The target is a four-helix bundle copper-binding protein from Parapedobacter: MDERYHALLEKVWHCALMAEKCATSCLTSERIGELAPCIRLSFDCAETCMQLVRAVKRQSVLVPSLLRICDYICQLCAEECDKHEDDACQQCAAACLLCSEACRKLTDDNKIPKSTSLM

The starting design is a minibinder of 70 residues: SLEEILKRFIELAEEDMAKEAATRKGVKETFERKASGELNKDEMRDEFKKLHKTWVKDINENMAAMAKLN

Backbone model:
């Protein structure tokens, strides 16, 4: 497995853990209604990150598309979570930005057909 | 070796995915119990605190195991 994928997987896995942590932390808040967009995006981000890890493990033809989708959801999640001063939200936003950067680095290699891109 | 570290990383990630699935199931069930009237708002919040605490414990253990691979 390419060493670039090792660095990617570390960032994607950490992002998945932090996004789930963020969502569950927000669920405990008295402001749960205000945090609903953050909760939804964090759960979506965690699930997408986990799917990318699975796809890389099996060398799926879906990896290029999942890289773009994961980049997209991580950007949305980071943007939403950054609006909130809660420590879990800020930690999640930071992890999502690093994950997005890692996904873009591999997408920009142009080794995989872009016709399957969602963006 | 890098290959052994990556293989173990993926195994730890898959174990963590199973724990994440259990957490998600707990969240869904908690919302259902609130909607049915079994839980009030404060009881629902207490259930979410338990789920959050368990997840934090699980990921701390997982990250500690990953750190030993280096």
């Amino acid at each position: 497995m390419d060493e670039r994928y090792h660095a990617l997987l570390e960032k994607v896995w950490h992002c998945a853990l932090m996004a789930e942590k963020c969502a569950t932390s927000c669920l405990t808040s008295e402001r749960i209604g205000e945090l609903a967009p953050c909760i939804r995006l964090s759960f979506d981000c965690a699930e997408t990150c986990m799917q990318l890890v699975r796809a890389v493990k099996r060398q799926s033809v879906l990896v290029p598309s999942l890289l773009r989708i994961c980049d997209y959801i991580c950007q949305l999640c980071a943007e939403e979570c950054d609006k909130h001063e809660d420590d879990a939200c800020q930690q999640c936003a930071a992890a999502c930005l690093l994950c997005s950067e890692a996904c873009r680095k591999l997408t920009d290699d142009n080794k995989i057909p872009k016709s399957t891109s969602l963006m | 070796s890098l290959e052994e570290i990556l293989k173990r990383f993926i195994e730890l990630a898959e174990e963590d995915m199973a724990k994440e699935a259990a957490t998600r199931k707990g969240v869904k069930e908690t919302f259902e119990r609130k909607a049915s009237g079994e839980l009030n708002k404060d009881e629902m919040r207490d259930e979410f605190k338990k789920l959050h605490k368990t997840w934090v414990k699980d990921i701390n253990e997982n990250m500690a195991a990953m750190a030993k691979l280096n």

The binder lays two helices across a mostly helical face of the target. Toward one end of the site are the target's Met1, His6, Leu9 and Lys57. Its Trp13, Leu17 and Met50 offer nonpolar surface in the middle, beside the charged Glu20 and Lys21, while Leu27, Thr28 and Glu30 mark the other end.

All structures here are models, and every effect on binding is a computed estimate that no experiment has checked. Each mutant is made from the best design so far, called the reference, and judged against it.

What happens with K49L, which puts leucine in place of a lysine on the binder's second helix that rests against target Thr28? The swap is predicted to be very harmful. The mutant cannot be placed reliably on the target, so there are no new contacts to read, and the old contact with Thr28 does not explain so large an effect. Lys49 stays.

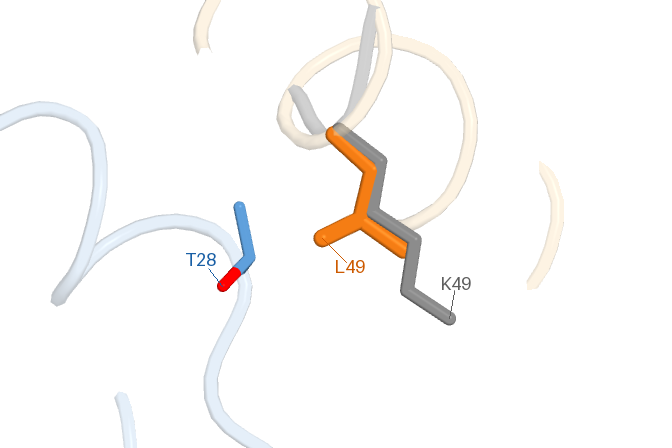
K49L laid onto the reference's pose near target Thr28, with the old side chain gray, the new one orange and the target's residues blue. Each close-up shows one of several predicted models, with close polar atoms joined by dashes; the text counts only contacts that most of the models share.

Binder Val56, on the same helix, leans on target Lys21, so how does a negative charge fare there, as in V56D? It is predicted to be harmful, and valine is kept. Asp56 does form a salt bridge with Lys21, but that may not repay the cost of stripping water from a carboxylate and giving up a nonpolar contact.

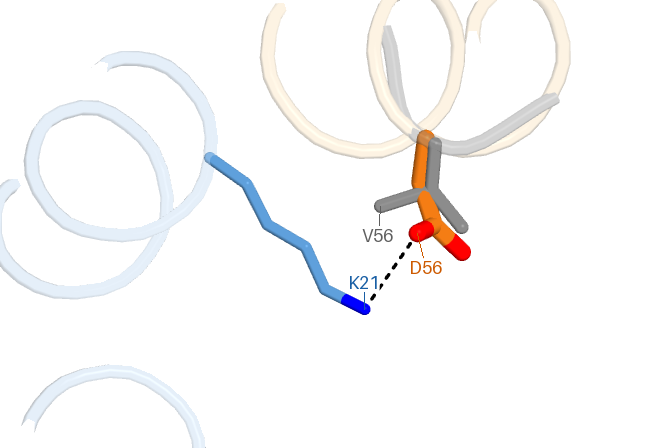
V56D beside target Lys21.

Can asparagine stand in for histidine, as in H52N? Binder His52, in the second helix, sits against target Thr24 and Ser25, hydrogen bonding to the first and to the backbone of the second. This mutant is predicted to be severely harmful and is dropped. No dependable bound arrangement emerges; perhaps the shorter amide cannot supply the ring's combination of reach and packing.

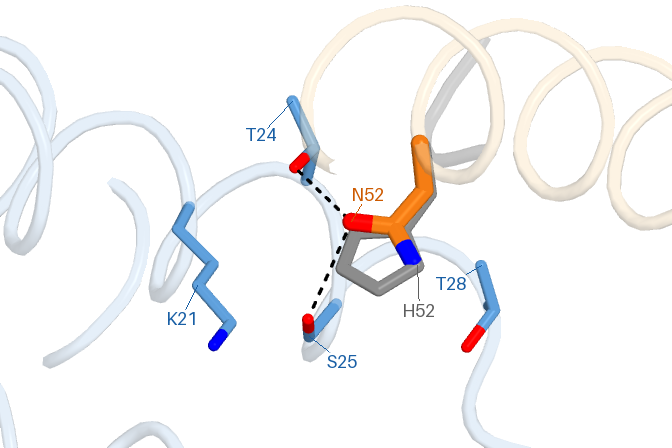
H52N with target Lys21, Thr24, Ser25 and Thr28.

What about E20I, where the binder's Glu20, on the first helix, lies against the target's own Glu20? The swap is predicted to be helpful, and this mutant becomes the reference. Ile20 still touches target Glu20 and also reaches Met50, so it probably replaces repulsion between like charges with nonpolar packing. Elsewhere, binder Ile10 meets target Leu9 and binder Asn62 hydrogen bonds to target Trp13, while target Leu17 loses its contact with binder Asp16 and its backbone hydrogen bond with binder Trp55.

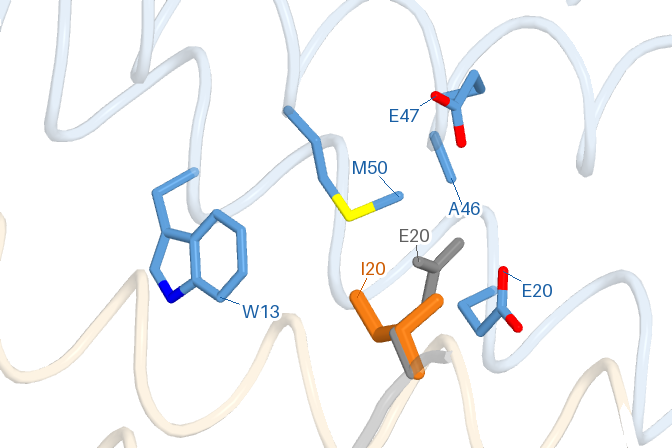
E20I among target Trp13, Glu20, Ala46, Glu47 and Met50.

Binder Ile10, in the first helix, now touches target Leu9 and Lys57; what does the aromatic ring of I10F do there? It is predicted to be helpful and joins E20I in the reference. Phe10 keeps both partners and adds target Met1 and Val53, which suggests that it fills space isoleucine leaves open. The gain comes despite shifts nearby, including loss of the salt bridge between binder Glu14 and target Lys57.

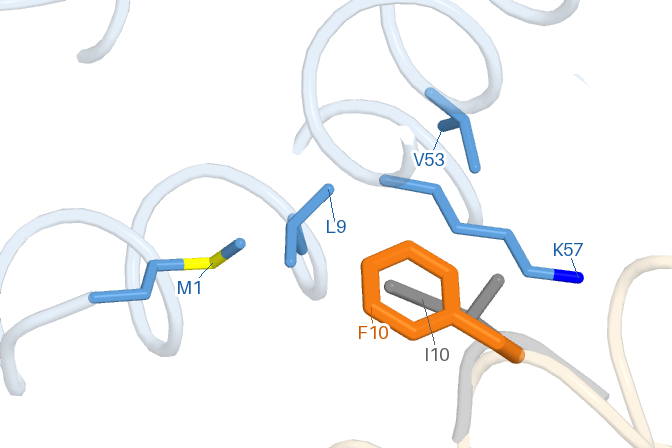
I10F with target Met1, Leu9, Val53 and Lys57.

How does M63I fare, at a second-helix methionine that only grazes target His14, Leu17 and Met18? The change is predicted to be harmless, with no real gain, so the reference stands. Ile63 just brushes target Met18, and neither side chain seems to contribute much in this setting.

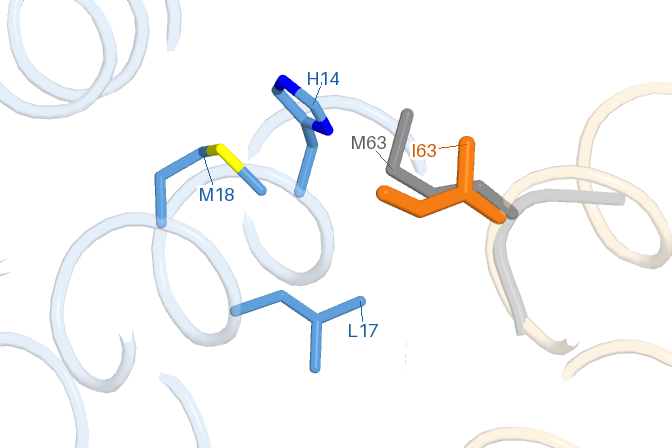
M63I near target His14, Leu17 and Met18.

Early in the first helix, binder Leu6 rests on target Met1 and His6, so what follows from L6Y? The predicted effect is neutral, and leucine remains. Tyr6 keeps those contacts, adds target Leu9 and hydrogen bonds to the backbone of target Asp2 and His6. However, binder Leu2 and Ile5 both come away from His6, so gains and losses may cancel.

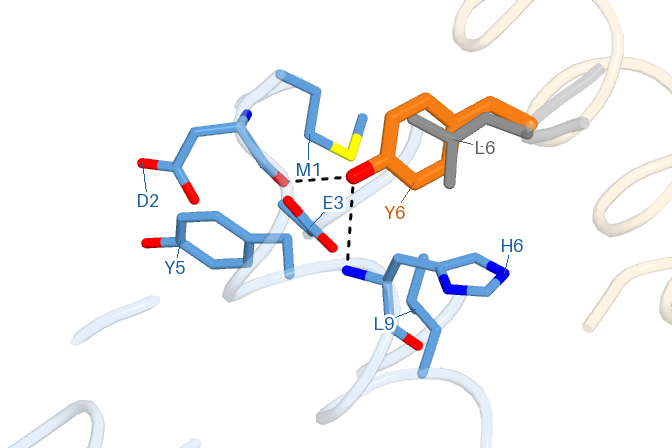
L6Y with target Met1, Asp2, Glu3, Tyr5, His6 and Leu9.

What if F10A puts a methyl group where binder Phe10 meets target Met1, Leu9, Val53 and Lys57? This is predicted to be strongly harmful, and Phe10 is retained. Ala10 reaches only Lys57. The predicted order of phenylalanine over both isoleucine and alanine fits a patch that needs a large nonpolar side chain to cover it.

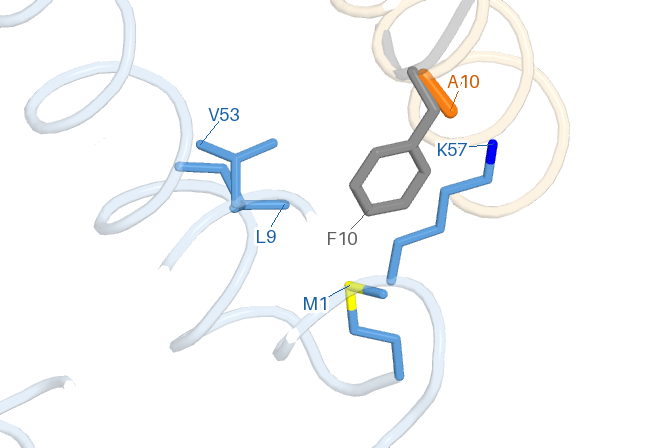
F10A among target Met1, Leu9, Val53 and Lys57.

Binder Leu2, at the tip of the first helix, lies against target Asp2 and His6. What does the charge introduced by L2E do? The swap is predicted to be harmless, but offers no advantage and is not adopted. Glu2 barely reaches target Met1, and binder Ile5 loses target His6, so these contacts at the rim probably count for little.

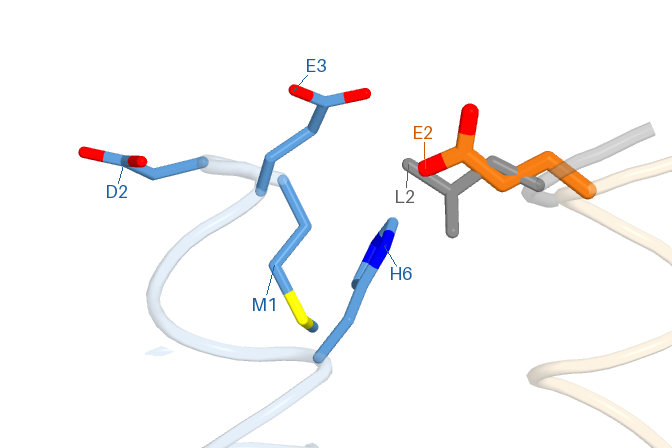
L2E near target Met1, Asp2, Glu3 and His6.

What comes of F9I, given that binder Phe9 extends from the first helix to target Leu9 and Trp13? The prediction is that it is harmful, so the ring stays. Ile9 only skims target His6 and Leu9, while target Trp13 gains binder Leu12 as a neighbor and loses binder Met17. A short, branched side chain apparently cannot span the same surface.

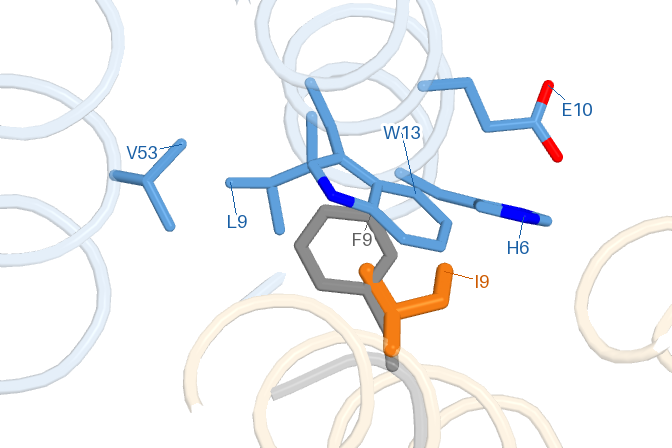
F9I with target His6, Leu9, Glu10, Trp13 and Val53.

In the current reference, binder Asp16 on the first helix touches target Trp13 and Leu17; how does D16M compare? It is predicted to be helpful, making I10F/D16M/E20I the reference. Met16 has the same partners, but a flexible nonpolar chain likely suits them better than a carboxylate. Binder Asn62 also gains a hydrogen bond to target Trp13, and binder Met63 settles on target Leu17, although binder Trp55 loses its hydrogen bond to that leucine's backbone and binder Val56 leaves target Lys21.

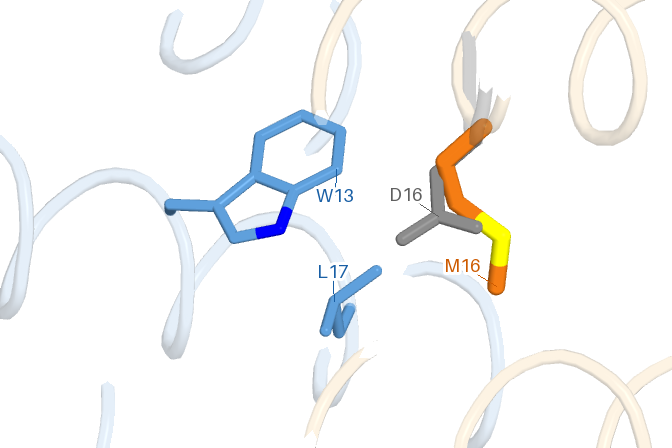
D16M beside target Trp13 and Leu17.

With binder Met63 now against target Leu17, what does the smaller, more polar side chain of M63T do? It is predicted to be harmless, leaving the reference unchanged. Thr63 makes only glancing contact with Leu17, which suggests that methionine's packing there adds little.

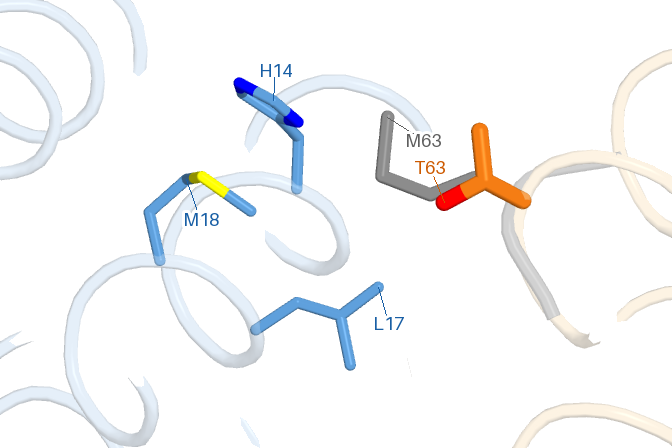
M63T near target His14, Leu17 and Met18.

Does N40T alter the picture, at a binder loop residue that has no lasting contact with the target? The swap is predicted to be neutral and is set aside. Thr40 finds no steady partner either, as one might expect for a position away from the interface.

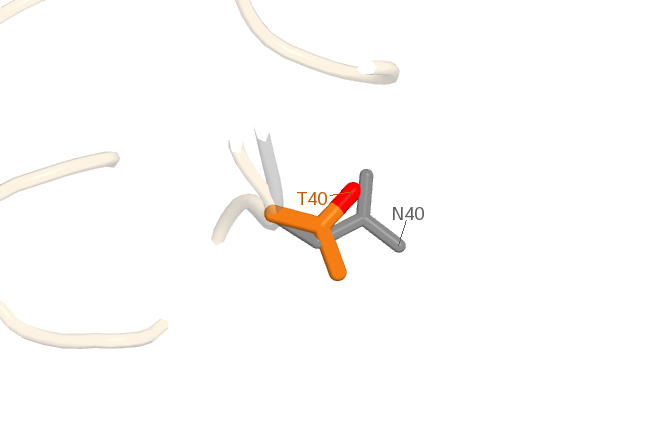
N40T, with no target residue close enough to draw.

Would a charge on that same free loop asparagine, through N40D, make a difference? This too is predicted to be harmless, without benefit, and Asn40 stays. Asp40 has no stable target contact, so its charge is probably too remote to matter.

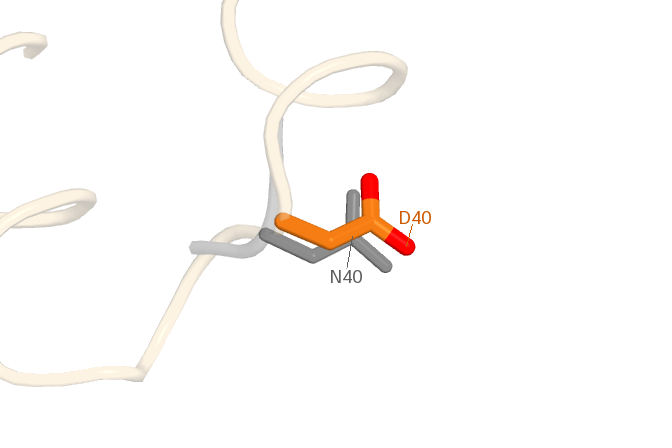
N40D, with no target residue within drawing range.

Late in the second helix, binder Met66 lies on target Trp13. What does M66L bring? The mutant is predicted to bind about as well as the reference, which keeps methionine. Leu66 hardly reaches Trp13, but several other binder residues flank that ring and may make this contact dispensable.

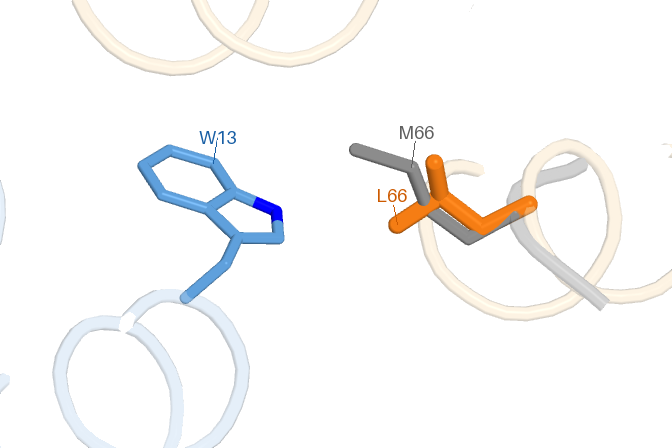
M66L beside target Trp13.

How does K49Y fare, with tyrosine replacing the binder lysine that touches target Thr28? It is predicted to be harmless, though no improvement, and is not carried forward. Tyr49 keeps the Thr28 contact. The positive charge therefore seems unnecessary; lysine and tyrosine both have a long reach and a polar tip that leucine lacks, but the contacts do not establish that as the reason.

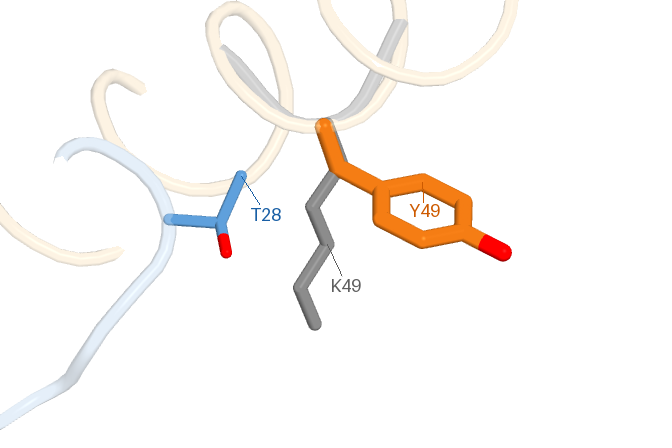
K49Y beside target Thr28.

Binder Trp55, on the second helix, covers target Leu17, Glu20 and Lys21, so what is the effect of W55L? The swap is predicted to be helpful and enters the reference. Leu55 sits against target Glu20 and Thr24, while binder His52 and Val56 gain contact with target Lys21 and binder Asn62 packs against target Trp13. The smaller side chain may let the rest of the helix settle more snugly.

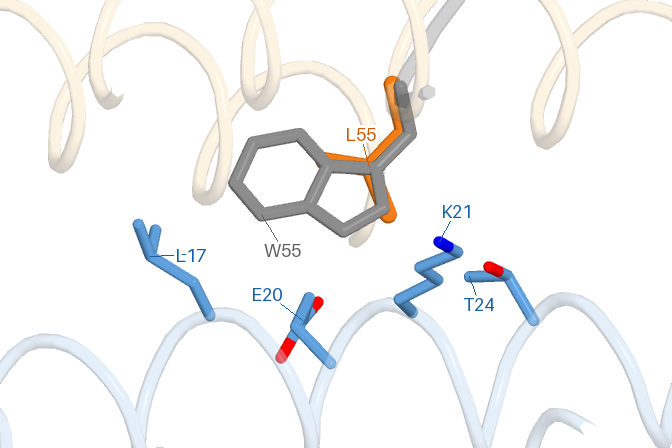
W55L among target Leu17, Glu20, Lys21 and Thr24.

One turn along, binder Ile59 touches target Leu17 and Lys21; what does I59Y change? In the prediction it is neutral, and isoleucine stays. Tyr59 adds target Met18 to those partners and binder Leu55 reaches target Lys21, but binder Asn70 loses a hydrogen bond to target Glu10. The trade may be roughly even.

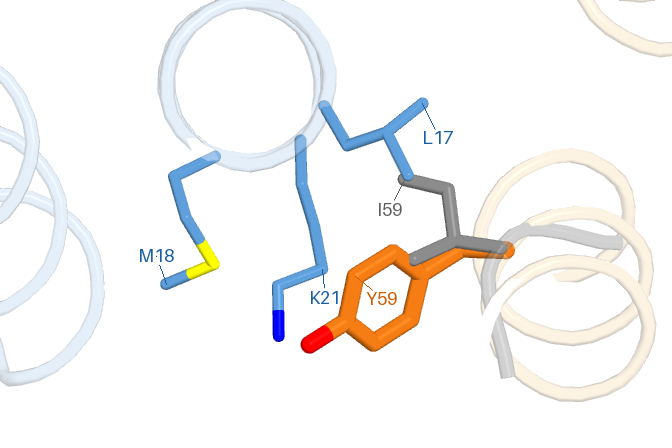
I59Y with target Leu17, Met18 and Lys21.

What happens when E14D shortens binder Glu14, a first-helix residue now in a salt bridge with target Arg54? The swap is predicted to be harmless, and the reference is unchanged. Asp14 pairs with target Lys57 instead, so one basic neighbor seems to serve about as well as the other.

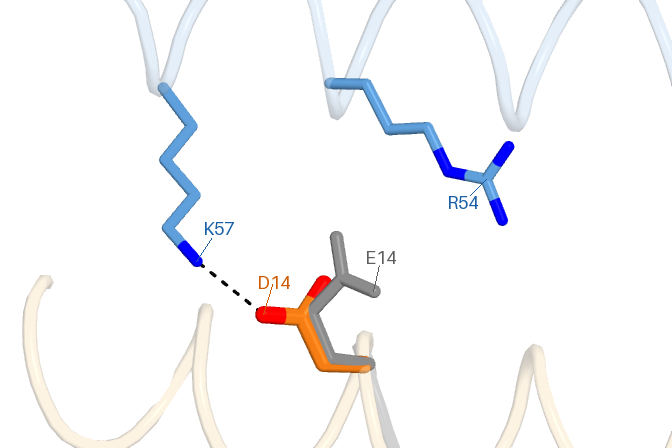
E14D with target Arg54 and Lys57.

The best design overall is I10F/D16M/E20I/W55L, which has a confidently modeled interface and is predicted to bind far better than the start: SLEEILKRFFELAEEMMAKIAATRKGVKETFERKASGELNKDEMRDEFKKLHKTLVKDINENMAAMAKLN

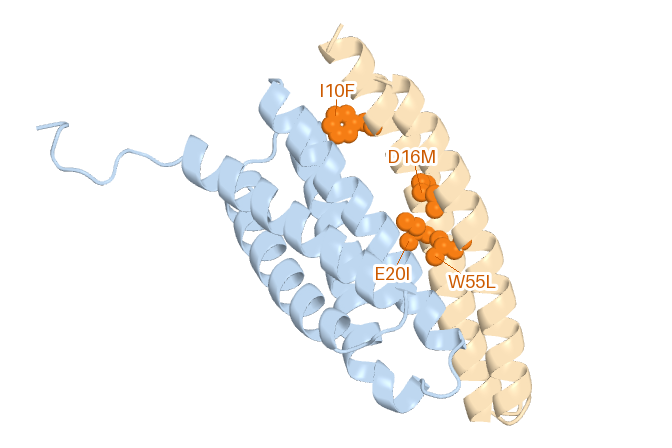
The whole final complex, with the target pale blue, the binder pale orange and the side chains of I10F/D16M/E20I/W55L as orange spheres.

What, then, does this target want from a binder? On the first helix, the predictions favor a nonpolar face: aromatic Phe9 against target Leu9 and Trp13, bulky Phe10 across target Met1, Leu9 and Val53, Met16 by target Trp13, and Ile20 by target Glu20 and Met50. On the second, they favor His52 for its hydrogen bonds to target Thr24 and Ser25, followed by modest nonpolar side chains at Leu55 and Val56.

The modeled interface also keeps salt bridges from binder Arg24 to target Glu20 and Glu47 and from binder Arg45 to target Glu30, along with packing by binder Met17, Val27, Phe31 and Phe48, although no mutant tests these positions. Binder positions 2, 6, 14, 40, 59, 63 and 66 tolerate the swaps tried without predicted gain.

The predictions argue against acidic residues at binder positions 16, 20 and 56, smaller side chains at 9 and 10, leucine at 49, asparagine at 52 and the bulk of tryptophan at 55. They favor matching each side chain's size and polarity to the surface it meets, and an added salt bridge or hydrogen bond does not by itself promise a predicted gain.